Designing an antibody Fv against a ribonuclease P protein component

Target, the ribonuclease P protein component from unclassified Ignavibacteriota: MNSLTPLMVPIKGHDSFKRVLAKGIIVRTDNFLGSFVPNTRKIEPVCFGISIPKRHAKKAVVRNRTKRLVKESLISLAQNEKEKLLTFEEFVLIRTVKLPSHPKLVRLDDVKSEIYALFGKAMMRIG

Starting Fv, with heavy (H:) and light (L:) chains each numbered sequentially: VH: QVQLQQPGTELVKPGASVKLSCKASGYTFDDDFMHWVKQRPGQGLEWIGHILPLVDFTNYNEKFKRMATLTVDKSSSTAYMQLSSLTSEDSAVYYCARYGLGPDSLTTYWGQGTSVTVSS VL: EIQMTQTTSSLSASLGDRVTISCRASQDIGTNLNWYQQKPDGTVKLLIYYADNLESGVPSRFSGSGSGTDYSLTISNLEQEDIATYFCQQVYILYNTFGGGTKLEIK

A model of the two together, with the target as the first chain:
Amino acid sequence: MNSLTPLMVPIKGHDSFKRVLAKGIIVRTDNFLGSFVPNTRKIEPVCFGISIPKRHAKKAVVRNRTKRLVKESLISLAQNEKEKLLTFEEFVLIRTVKLPSHPKLVRLDDVKSEIYALFGKAMMRIG
Amino acid sequence: QVQLQQPGTELVKPGASVKLSCKASGYTFDDDFMHWVKQRPGQGLEWIGHILPLVDFTNYNEKFKRMATLTVDKSSSTAYMQLSSLTSEDSAVYYCARYGLGPDSLTTYWGQGTSVTVSS
Amino acid sequence: EIQMTQTTSSLSASLGDRVTISCRASQDIGTNLNWYQQKPDGTVKLLIYYADNLESGVPSRFSGSGSGTDYSLTISNLEQEDIATYFCQQVYILYNTFGGGTKLEIK
């Protein structure tokens, strides 16, 4: 794939987030819920959404850092396990547990392990 | 221990509405899907819809979209289904349920069901 | 929509028998299948999840098998308490569909 074509892009619009949540295969980790739509048409780019609900993080700086770490985790997945990322044409990832109030306490390694686990569980659901 | 408590019976006149309750305990109510299922006497199970309170998300079987409305009261961990414009075809047992999806071993629980009778 | 078919709606068997109840999906569901027992009083209980995992507290005489589109529930050494209707349910997509049910009776 040429470097000029993005591998993944954000989901456009609020109705698209709900559509993915309604259509996808639901999996959970301790702190996240994911909804994954299989990529049977082999299309790129794949589309992603990230939700960090305000009830789990009151401060915007905590929400924004957590979203950034989830995106970094997806980039790591694309570099190390590209086929897992491309298995799903659309997916949304939702934080389901309260985050620490101090943004520096949200750690990349913790987020990454959960994102990898979500994709592993989604792969198990399809066979 | 997870429990889903539903009232046993509701008697309703044709054309009226009813609001069925499902009180949950023993798990984090807001972070899981709550499903509603219809069963007419001697017949199979029909999925009506579900609600995920965490992100204010509801989704419905198209067949029920015009008559069913799903809501929650997070403070009391109670899910509600309002059924409107009832006819005799709506006489059934209505279950609320929480169930696992795929290989995750989330514990599955069904309410005992509310028997709704619509009679003239 | 994924349709789930249980072609046998009613089944009679004797105490101590081994019975097999079949369920077919209209497409591959990746073993995302639950089996439920519904007692005559309406109580619904999970028996098997993810096609072949026995739910905690369910007797070991219940087992599940299958993959792709074809799935089975087996009850070995049938007991009186097993009088119930048995449903399969696909949980591959959130528009969860159920099989029509198989009513089990003891001769």
């Amino acid at each position: 794939m040429n470097s000029l074509t993005p591998l993944m892009v954000p989901i456009k619009g609020h109705d698209s987030f709900k559509r993915v949540l309604a259509k996808g295969i639901i999996v959970r980790t301790d702190n996240f819920l994911g909804s994954f739509v299989p990529n049977t048409r082999k299309i790129e780019p794949v589309c992603f959404g990230i939700s960090i609900p305000k009830r789990h993080a009151k401060k915007a700086v905590v929400r924004n850092r957590t979203k950034r770490l989830v995106k970094e985790s997806l980039i790591s997945l694309a570099q190390n396990e590209k086929e897992k990322l491309l298995t799903f044409e659309e997916f949304v990832l939702i934080r389901t547990v309260k985050l620490p109030s101090h943004p520096k306490l949200v750690r990349l390694d913790d987020v990454k392990s959960e994102i990898y686990a979500l994709f592993g569980k989604a792969m198990m659901r399809i066979g | 221990q997870v429990q889903l408590q539903q009232p046993g019976t509701e008697l309703v006149k044709p054309g009226a509405s009813v609001k069925l309750s499902c009180k949950a305990s023993g798990y984090t109510f807001d972070d899981d899907f709550m499903h509603w299922v219809k069963q007419r006497p001697g017949q199979g199970l029909e999925w009506i819809g579900h609600i995920l309170p965490l992100v204010d998300f509801t989704n419905y079987n198209e067949k029920f979209k015009r008559m069913a409305t799903l809501t929650v009261d997070k403070s009391s961990s109670t899910a509600y289904m309002q059924l409107s414009s009832l006819t005799s075809e709506d006489s059934a047992v209505y279950y609320c349920a929480r169930y696992g999806l795929g290989p995750d071993s989330l514990t599955t629980y069904w309410g005992q069901g509310t028997s709704v009778t619509v009679s003239s | 929509e994924i349709q789930m078919t249980q072609t046998t709606s009613s089944l009679s068997a004797s105490l101590g028998d081994r019975v097999t109840i079949s369920c077919r999906a209209s497409q591959d569901i990746g073993t995302n299948l639950n089996w439920y027992q519904q007692k005559p009083d309406g109580t619904v209980k999970l028996l098997i999840y993810y096609a072949d995992n026995l739910e905690s507290g369910v007797p070991s005489r219940f087992s599940g098998s299958g993959s792709g589109t074809d799935y089975s529930l087996t009850i070995s050494n049938l007991e009186q308490e097993d009088i119930a209707t048995y449903f399969c349910q696909q949980v591959y997509i959130l528009y969860n569909t159920f099989g029509g049910g198989t009513k089990l009776e003891i001769k």

All structures and outcomes here are computed predictions, and none has been measured in an experiment.

1. Problem: How does L:Y92Q, in CDR-L3, compare with the starting design in affinity for the target? Solution: It is predicted to fall short. Glutamine replaces a broad aromatic ring with a flexible polar side chain. Neither design settles into a reliable binding arrangement, so no particular contact can be blamed. The starting design remains the current lead.

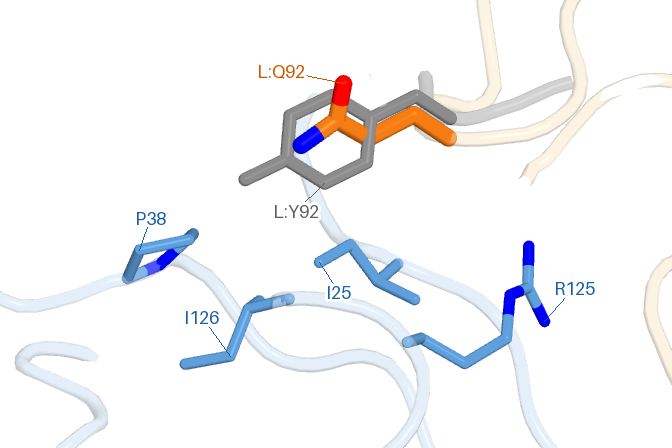
L:Y92Q is shown near target I25, P38, R125 and I126, with the old side chain gray, the new one orange and target residues blue. In every panel, a dashed line is a polar contact in that particular model; the discussion ignores those that don't recur across predictions.

2. Problem: Does H:G102R, in CDR-H3, make this a better binder? Solution: No, the prediction is a worse one. Arginine adds bulk and positive charge where glycine allows backbone freedom. Either could be costly, but the binder's position is uncertain before and after, so the cause is unresolved. The mutation is dropped.

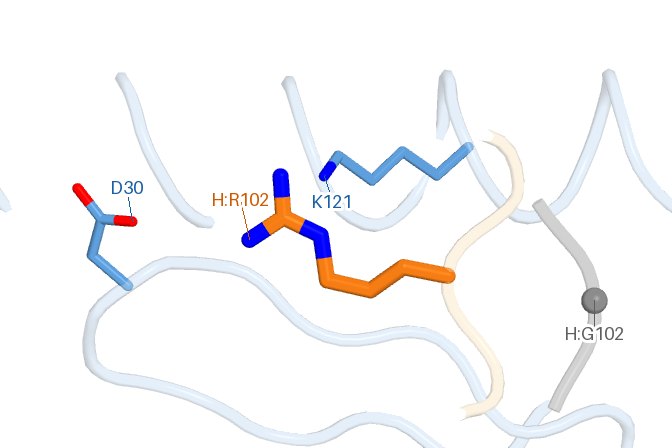
H:G102R is shown with target D30 and K121, the old binder laid onto the new pose.

3. Problem: Would the Fv bind better or worse after L:N32L, in CDR-L1? Solution: Worse, according to the model. Leucine is similar in size to asparagine but cannot form side-chain hydrogen bonds. With neither design placed dependably on the target, there are no contacts to explain the result. L:N32 stays.

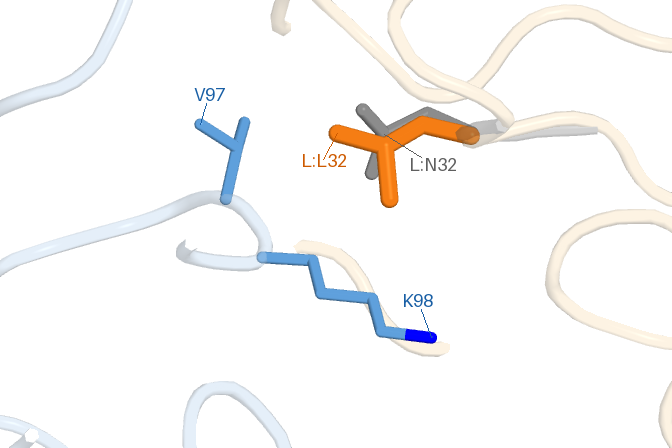
L:N32L is shown with target V97 and K98, the old binder laid onto the new pose.

4. Problem: Would you expect L:Y50F, in CDR-L2, to destabilise the complex? Solution: No, the complex is predicted to be stabilised. The Fv now takes a defined position, with L:F50 brushing M124 and R125 on a target helix. Removing the hydroxyl may make the ring easier to accommodate beside their nonpolar parts, although such light contact hardly explains the whole change. This candidate becomes the current lead.

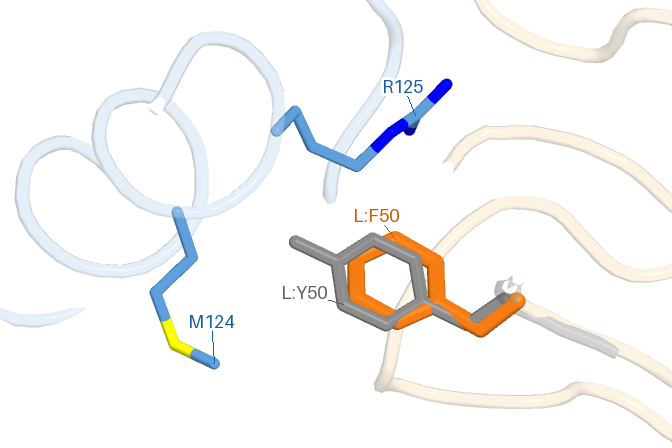
L:Y50F is shown beside target M124 and R125.

5. Problem: How does H:D32Y, in CDR-H1, fare against the target compared with the current lead? Solution: It is predicted to fare far worse. H:D32 forms a salt bridge with R28 on a target strand, and with tyrosine the model can no longer place the Fv reliably. A large neutral ring cannot replace that charge pairing, which suggests that the aspartate helps anchor the binder. H:D32 is kept.

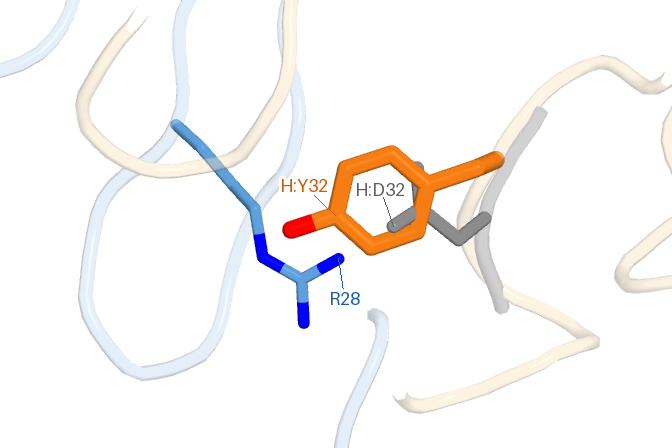
H:D32Y is shown beside target R28.

6. Problem: How does the affinity of the H:D30E candidate, also altered in CDR-H1, compare with that of the current lead? Solution: It is predicted to outperform the lead. Both acids lie against target R55 and form a salt bridge with it. Glutamate's extra methylene may let the charges meet with less strain, though the contacts themselves show no difference. H:D30E is carried forward alongside L:Y50F.

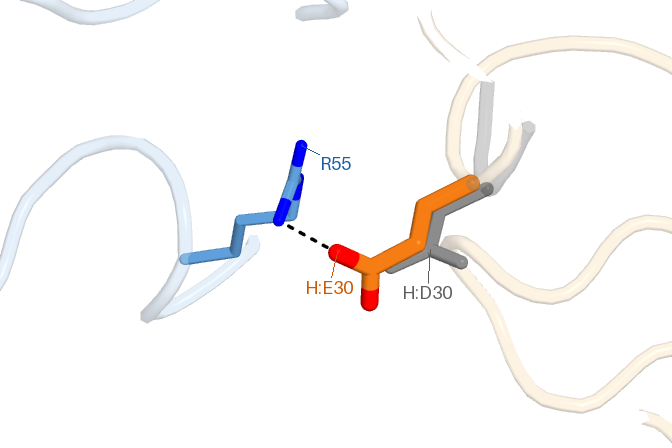
H:D30E is shown beside target R55.

7. Problem: Does H:F33L, in CDR-H1, improve binding? Solution: No, it is predicted to make binding far worse. H:F33 only grazes target I26, R28 and L33, yet the leucine candidate has no trustworthy binding arrangement. Since both side chains are hydrophobic, the ring's size and flat shape probably matter, either against these target strands or in supporting the binder's loops. H:F33 stays.

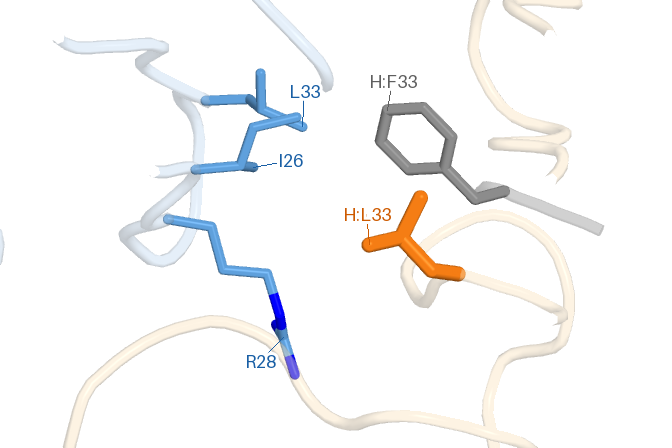
H:F33L is shown with target I26, R28 and L33.

8. Problem: Would binding be better or worse after H:L101Y, in CDR-H3? Solution: Better, the model predicts. Tyrosine rests against target I26, as leucine does, although the position's backbone hydrogen bond to target R125 is absent from this model. Elsewhere, L:Y92 gains contact with target I126, while H:P103 leaves R125. The benefit may therefore come from a small resettling of the interface more than from the ring itself. H:L101Y joins the current lead.

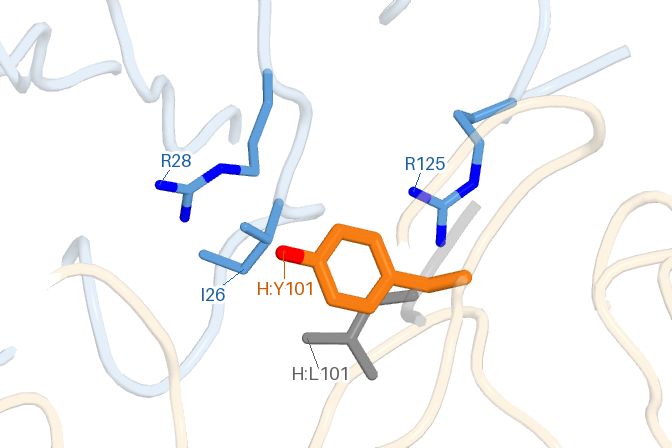
H:L101Y is shown with target I26, R28 and R125.

9. Problem: Would you expect L:T31V, in CDR-L1, to destabilise the complex? Solution: Yes, the complex is likely destabilised in the prediction. Neither threonine nor its nonpolar lookalike valine touches the target consistently. H:Y101 gains a backbone hydrogen bond to target R125, but L:Y92 loses its contact with target I126. The effect appears indirect, perhaps passing through the shape of the loop. L:T31 is retained.

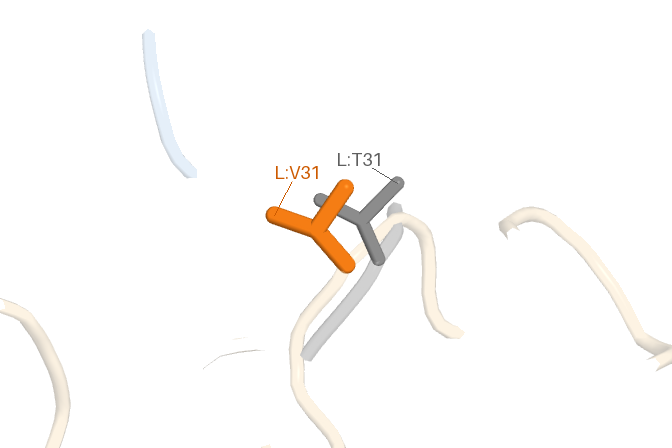
L:T31V is shown with no target residue close enough to be drawn.

10. Problem: How does L:Y92F, in CDR-L3, fare compared with the current lead? Solution: It fares worse in the prediction. Both rings sit against target I25 and I126, but only tyrosine shows a backbone hydrogen bond with target R125. As glutamine also does worse here, the position seems to favor a ring and a polar tip together. Removing a hydroxyl, helpful at L:50, is thus no general rule. L:Y92 stays.

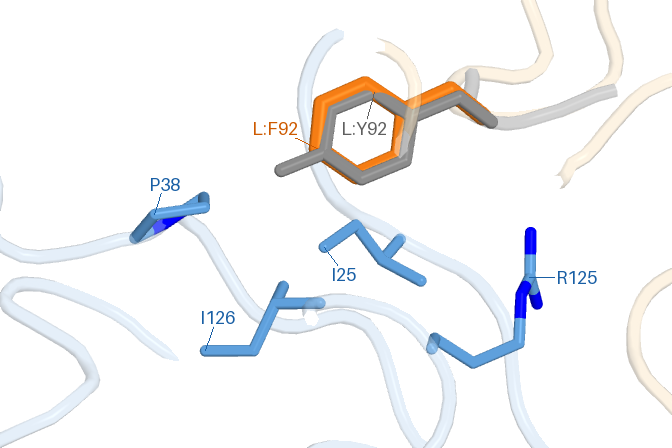
L:Y92F is shown with target I25, P38, R125 and I126.

11. Problem: How does L:L94G, in CDR-L3, compare with the current lead in affinity? Solution: It is predicted to outperform the lead. Leucine presses against target I26, whereas glycine just skims target A22, K23 and G24. H:N59 gains contact with A22, and L:Y92 gives up its hydrogen bond with target R125, so that bond is evidently dispensable. Removing the side chain may let the Fv settle closer to the helix carrying A22. L:L94G is carried forward.

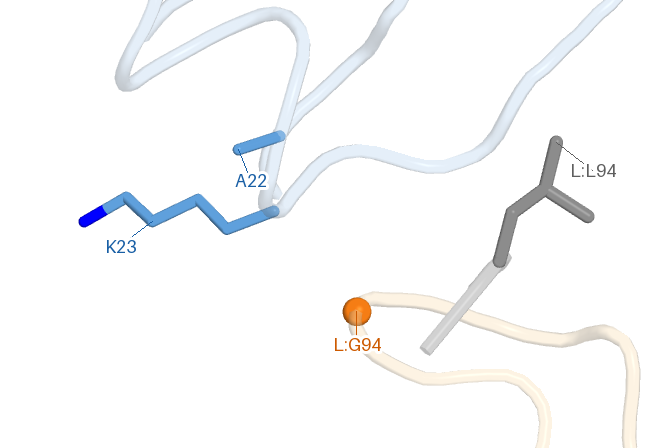
L:L94G is shown with target A22 and K23, the old binder laid onto the new pose.

12. Problem: Does H:P53D, in CDR-H2, make this a better binder? Solution: No, it is predicted to be about the same. Proline has no lasting target contact, while aspartate forms a salt bridge with target R55. However, H:E30 loses its own bridge to R55, and H:K74 comes against that arginine, bringing like charges together. H:N59 also leaves target A22, and H:D104 loses its salt bridge with target K121. The gains and losses appear to cancel, and H:P53 is kept.

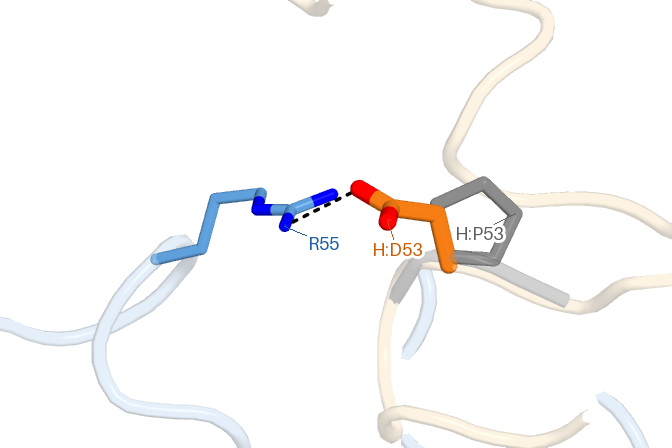
H:P53D is shown beside target R55.

13. Problem: Would the Fv bind better or worse after L:I29Q, in CDR-L1? Solution: Far worse, by prediction. L:I29 makes no regular contact with the target, yet with glutamine the binding arrangement becomes uncertain. A hydrophobic residue here commonly points inward and supports CDR-L1, so a polar replacement may unsettle the loop. The current lead is unchanged.

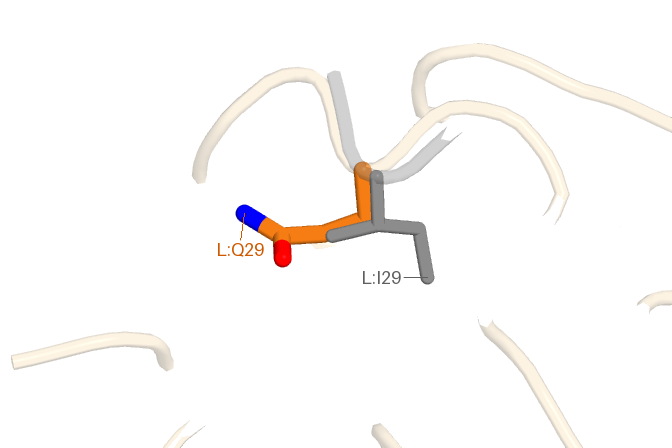
L:I29Q is shown with the variant laid onto the earlier design's pose and no target residue close enough to be drawn.

14. Problem: Would you expect L:Y92G, in CDR-L3, to destabilise the complex? Solution: Yes, the predicted destabilisation is large. Glycine forms a backbone-to-backbone hydrogen bond with target I25 but gives up the ring's packing against I25 and I126. Target R125 also loses its packing with L:N32 and its backbone hydrogen bond with L:V91. Tyrosine, preferred over glutamine, phenylalanine and glycine alike, seems to hold this part of the interface together, and it stays.

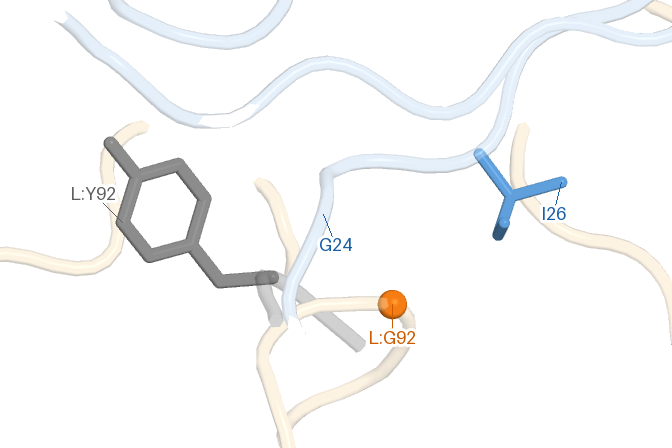
L:Y92G is shown with target G24 and I26, the old binder laid onto the new pose.

15. Problem: How does H:L52V, in CDR-H2, fare against the target? Solution: It is predicted to fare far worse than the current lead. Leucine makes only glancing contact with L21 on a target helix, but the valine candidate cannot be positioned with confidence. Valine is shorter and branches closer to the backbone, which may leave a gap or distort the loop. The light contact alone does not explain so large a loss. H:L52 is retained.

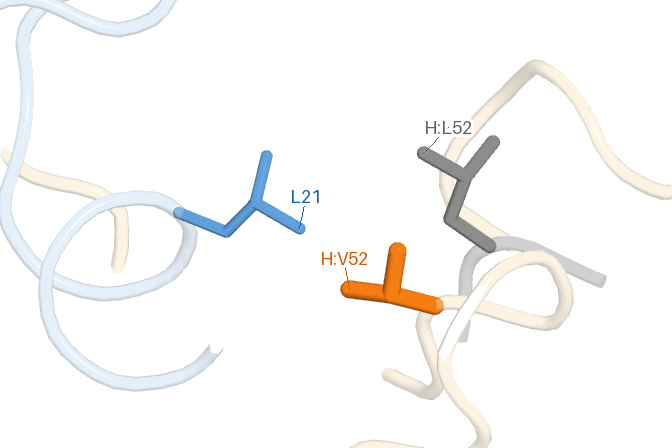
H:L52V is shown beside target L21.

16. Problem: How does H:Y101S, in CDR-H3, compare with the current lead in affinity? Solution: It is predicted to match the lead closely. In the current lead, tyrosine lies against target I26 and has a backbone hydrogen bond to target R125. Serine keeps the bond and loses the packing. The ring therefore seems unnecessary, and tyrosine's earlier advantage over leucine is unlikely to be a simple matter of size. H:Y101 remains.

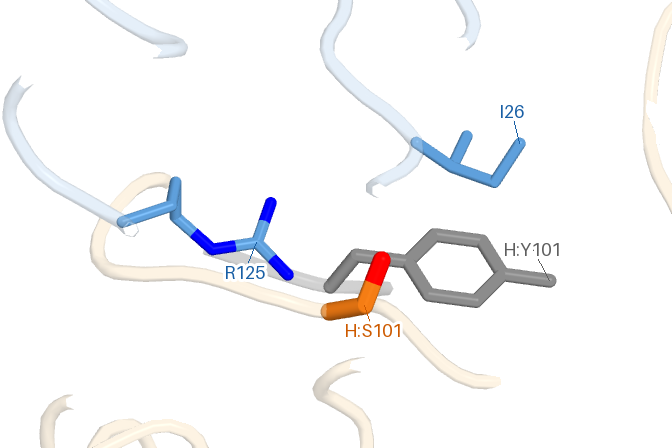
H:Y101S is shown with target I26 and R125.

17. Problem: Does H:D56E, in CDR-H2, make this a better binder? Solution: No, a far worse one is predicted. Aspartate has a backbone hydrogen bond with target K18, whereas glutamate makes no persistent target contact. H:D31 also loses its salt bridge with target R55, and L:Y92 regaining its hydrogen bond with target R125 does not compensate. The charge is unchanged, so geometry is the likely cause: the lengthening that helps at H:30 seems not to fit here. H:D56 stays.

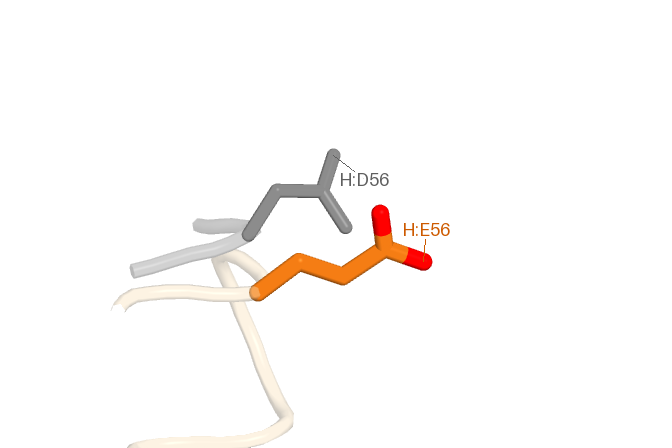
H:D56E is shown with no target residue close enough to be drawn.

The best design overall is candidate 11, which carries H:D30E/H:L101Y/L:Y50F/L:L94G. It is predicted to bind far better than the starting design, and its interface is modelled with confidence.

Final Fv: VH: QVQLQQPGTELVKPGASVKLSCKASGYTFEDDFMHWVKQRPGQGLEWIGHILPLVDFTNYNEKFKRMATLTVDKSSSTAYMQLSSLTSEDSAVYYCARYGYGPDSLTTYWGQGTSVTVSS VL: EIQMTQTTSSLSASLGDRVTISCRASQDIGTNLNWYQQKPDGTVKLLIYFADNLESGVPSRFSGSGSGTDYSLTISNLEQEDIATYFCQQVYIGYNTFGGGTKLEIK

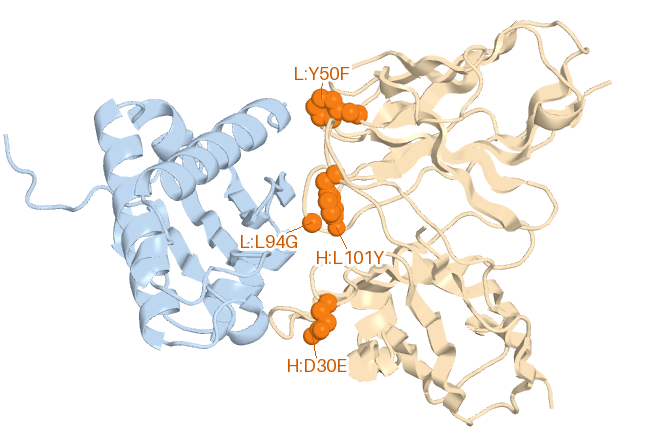
The whole final complex is shown with the target pale blue, the binder pale orange and the side chains that differ from the start as orange spheres.

For this target, the predictions favor acidic residues facing its basic side chains. H:E30 and H:D31 pair with target R55, H:D32 with R28, and H:D104 with K121. Length matters as well as charge, with glutamate preferred at H:30 and aspartate at H:56, beside target K18.

Hydrophobic side chains cover the neighbouring surface. H:F33 meets target I26 and L33, while L:Y92 meets I25 and I126, and both positions favor their aromatic residues over the replacements tried. L:F50 lies against target R125, which also hydrogen bonds with L:N32, L:V91 and H:Y101. H:L54, H:V55 and H:F57 add packing around target P53, I94 and L21 respectively, though no candidate tests them. Glycine is favored over leucine at L:94, and H:101 accepts either tyrosine or serine.

The predictions argue against trading H:D32 for a bulky neutral residue, shrinking H:F33, H:L52 or L:Y92, and making L:I29 polar, even though it lies off the contact surface. They also offer no reward for a further acid at H:53, whose salt bridge with target R55 comes at the expense of existing contacts.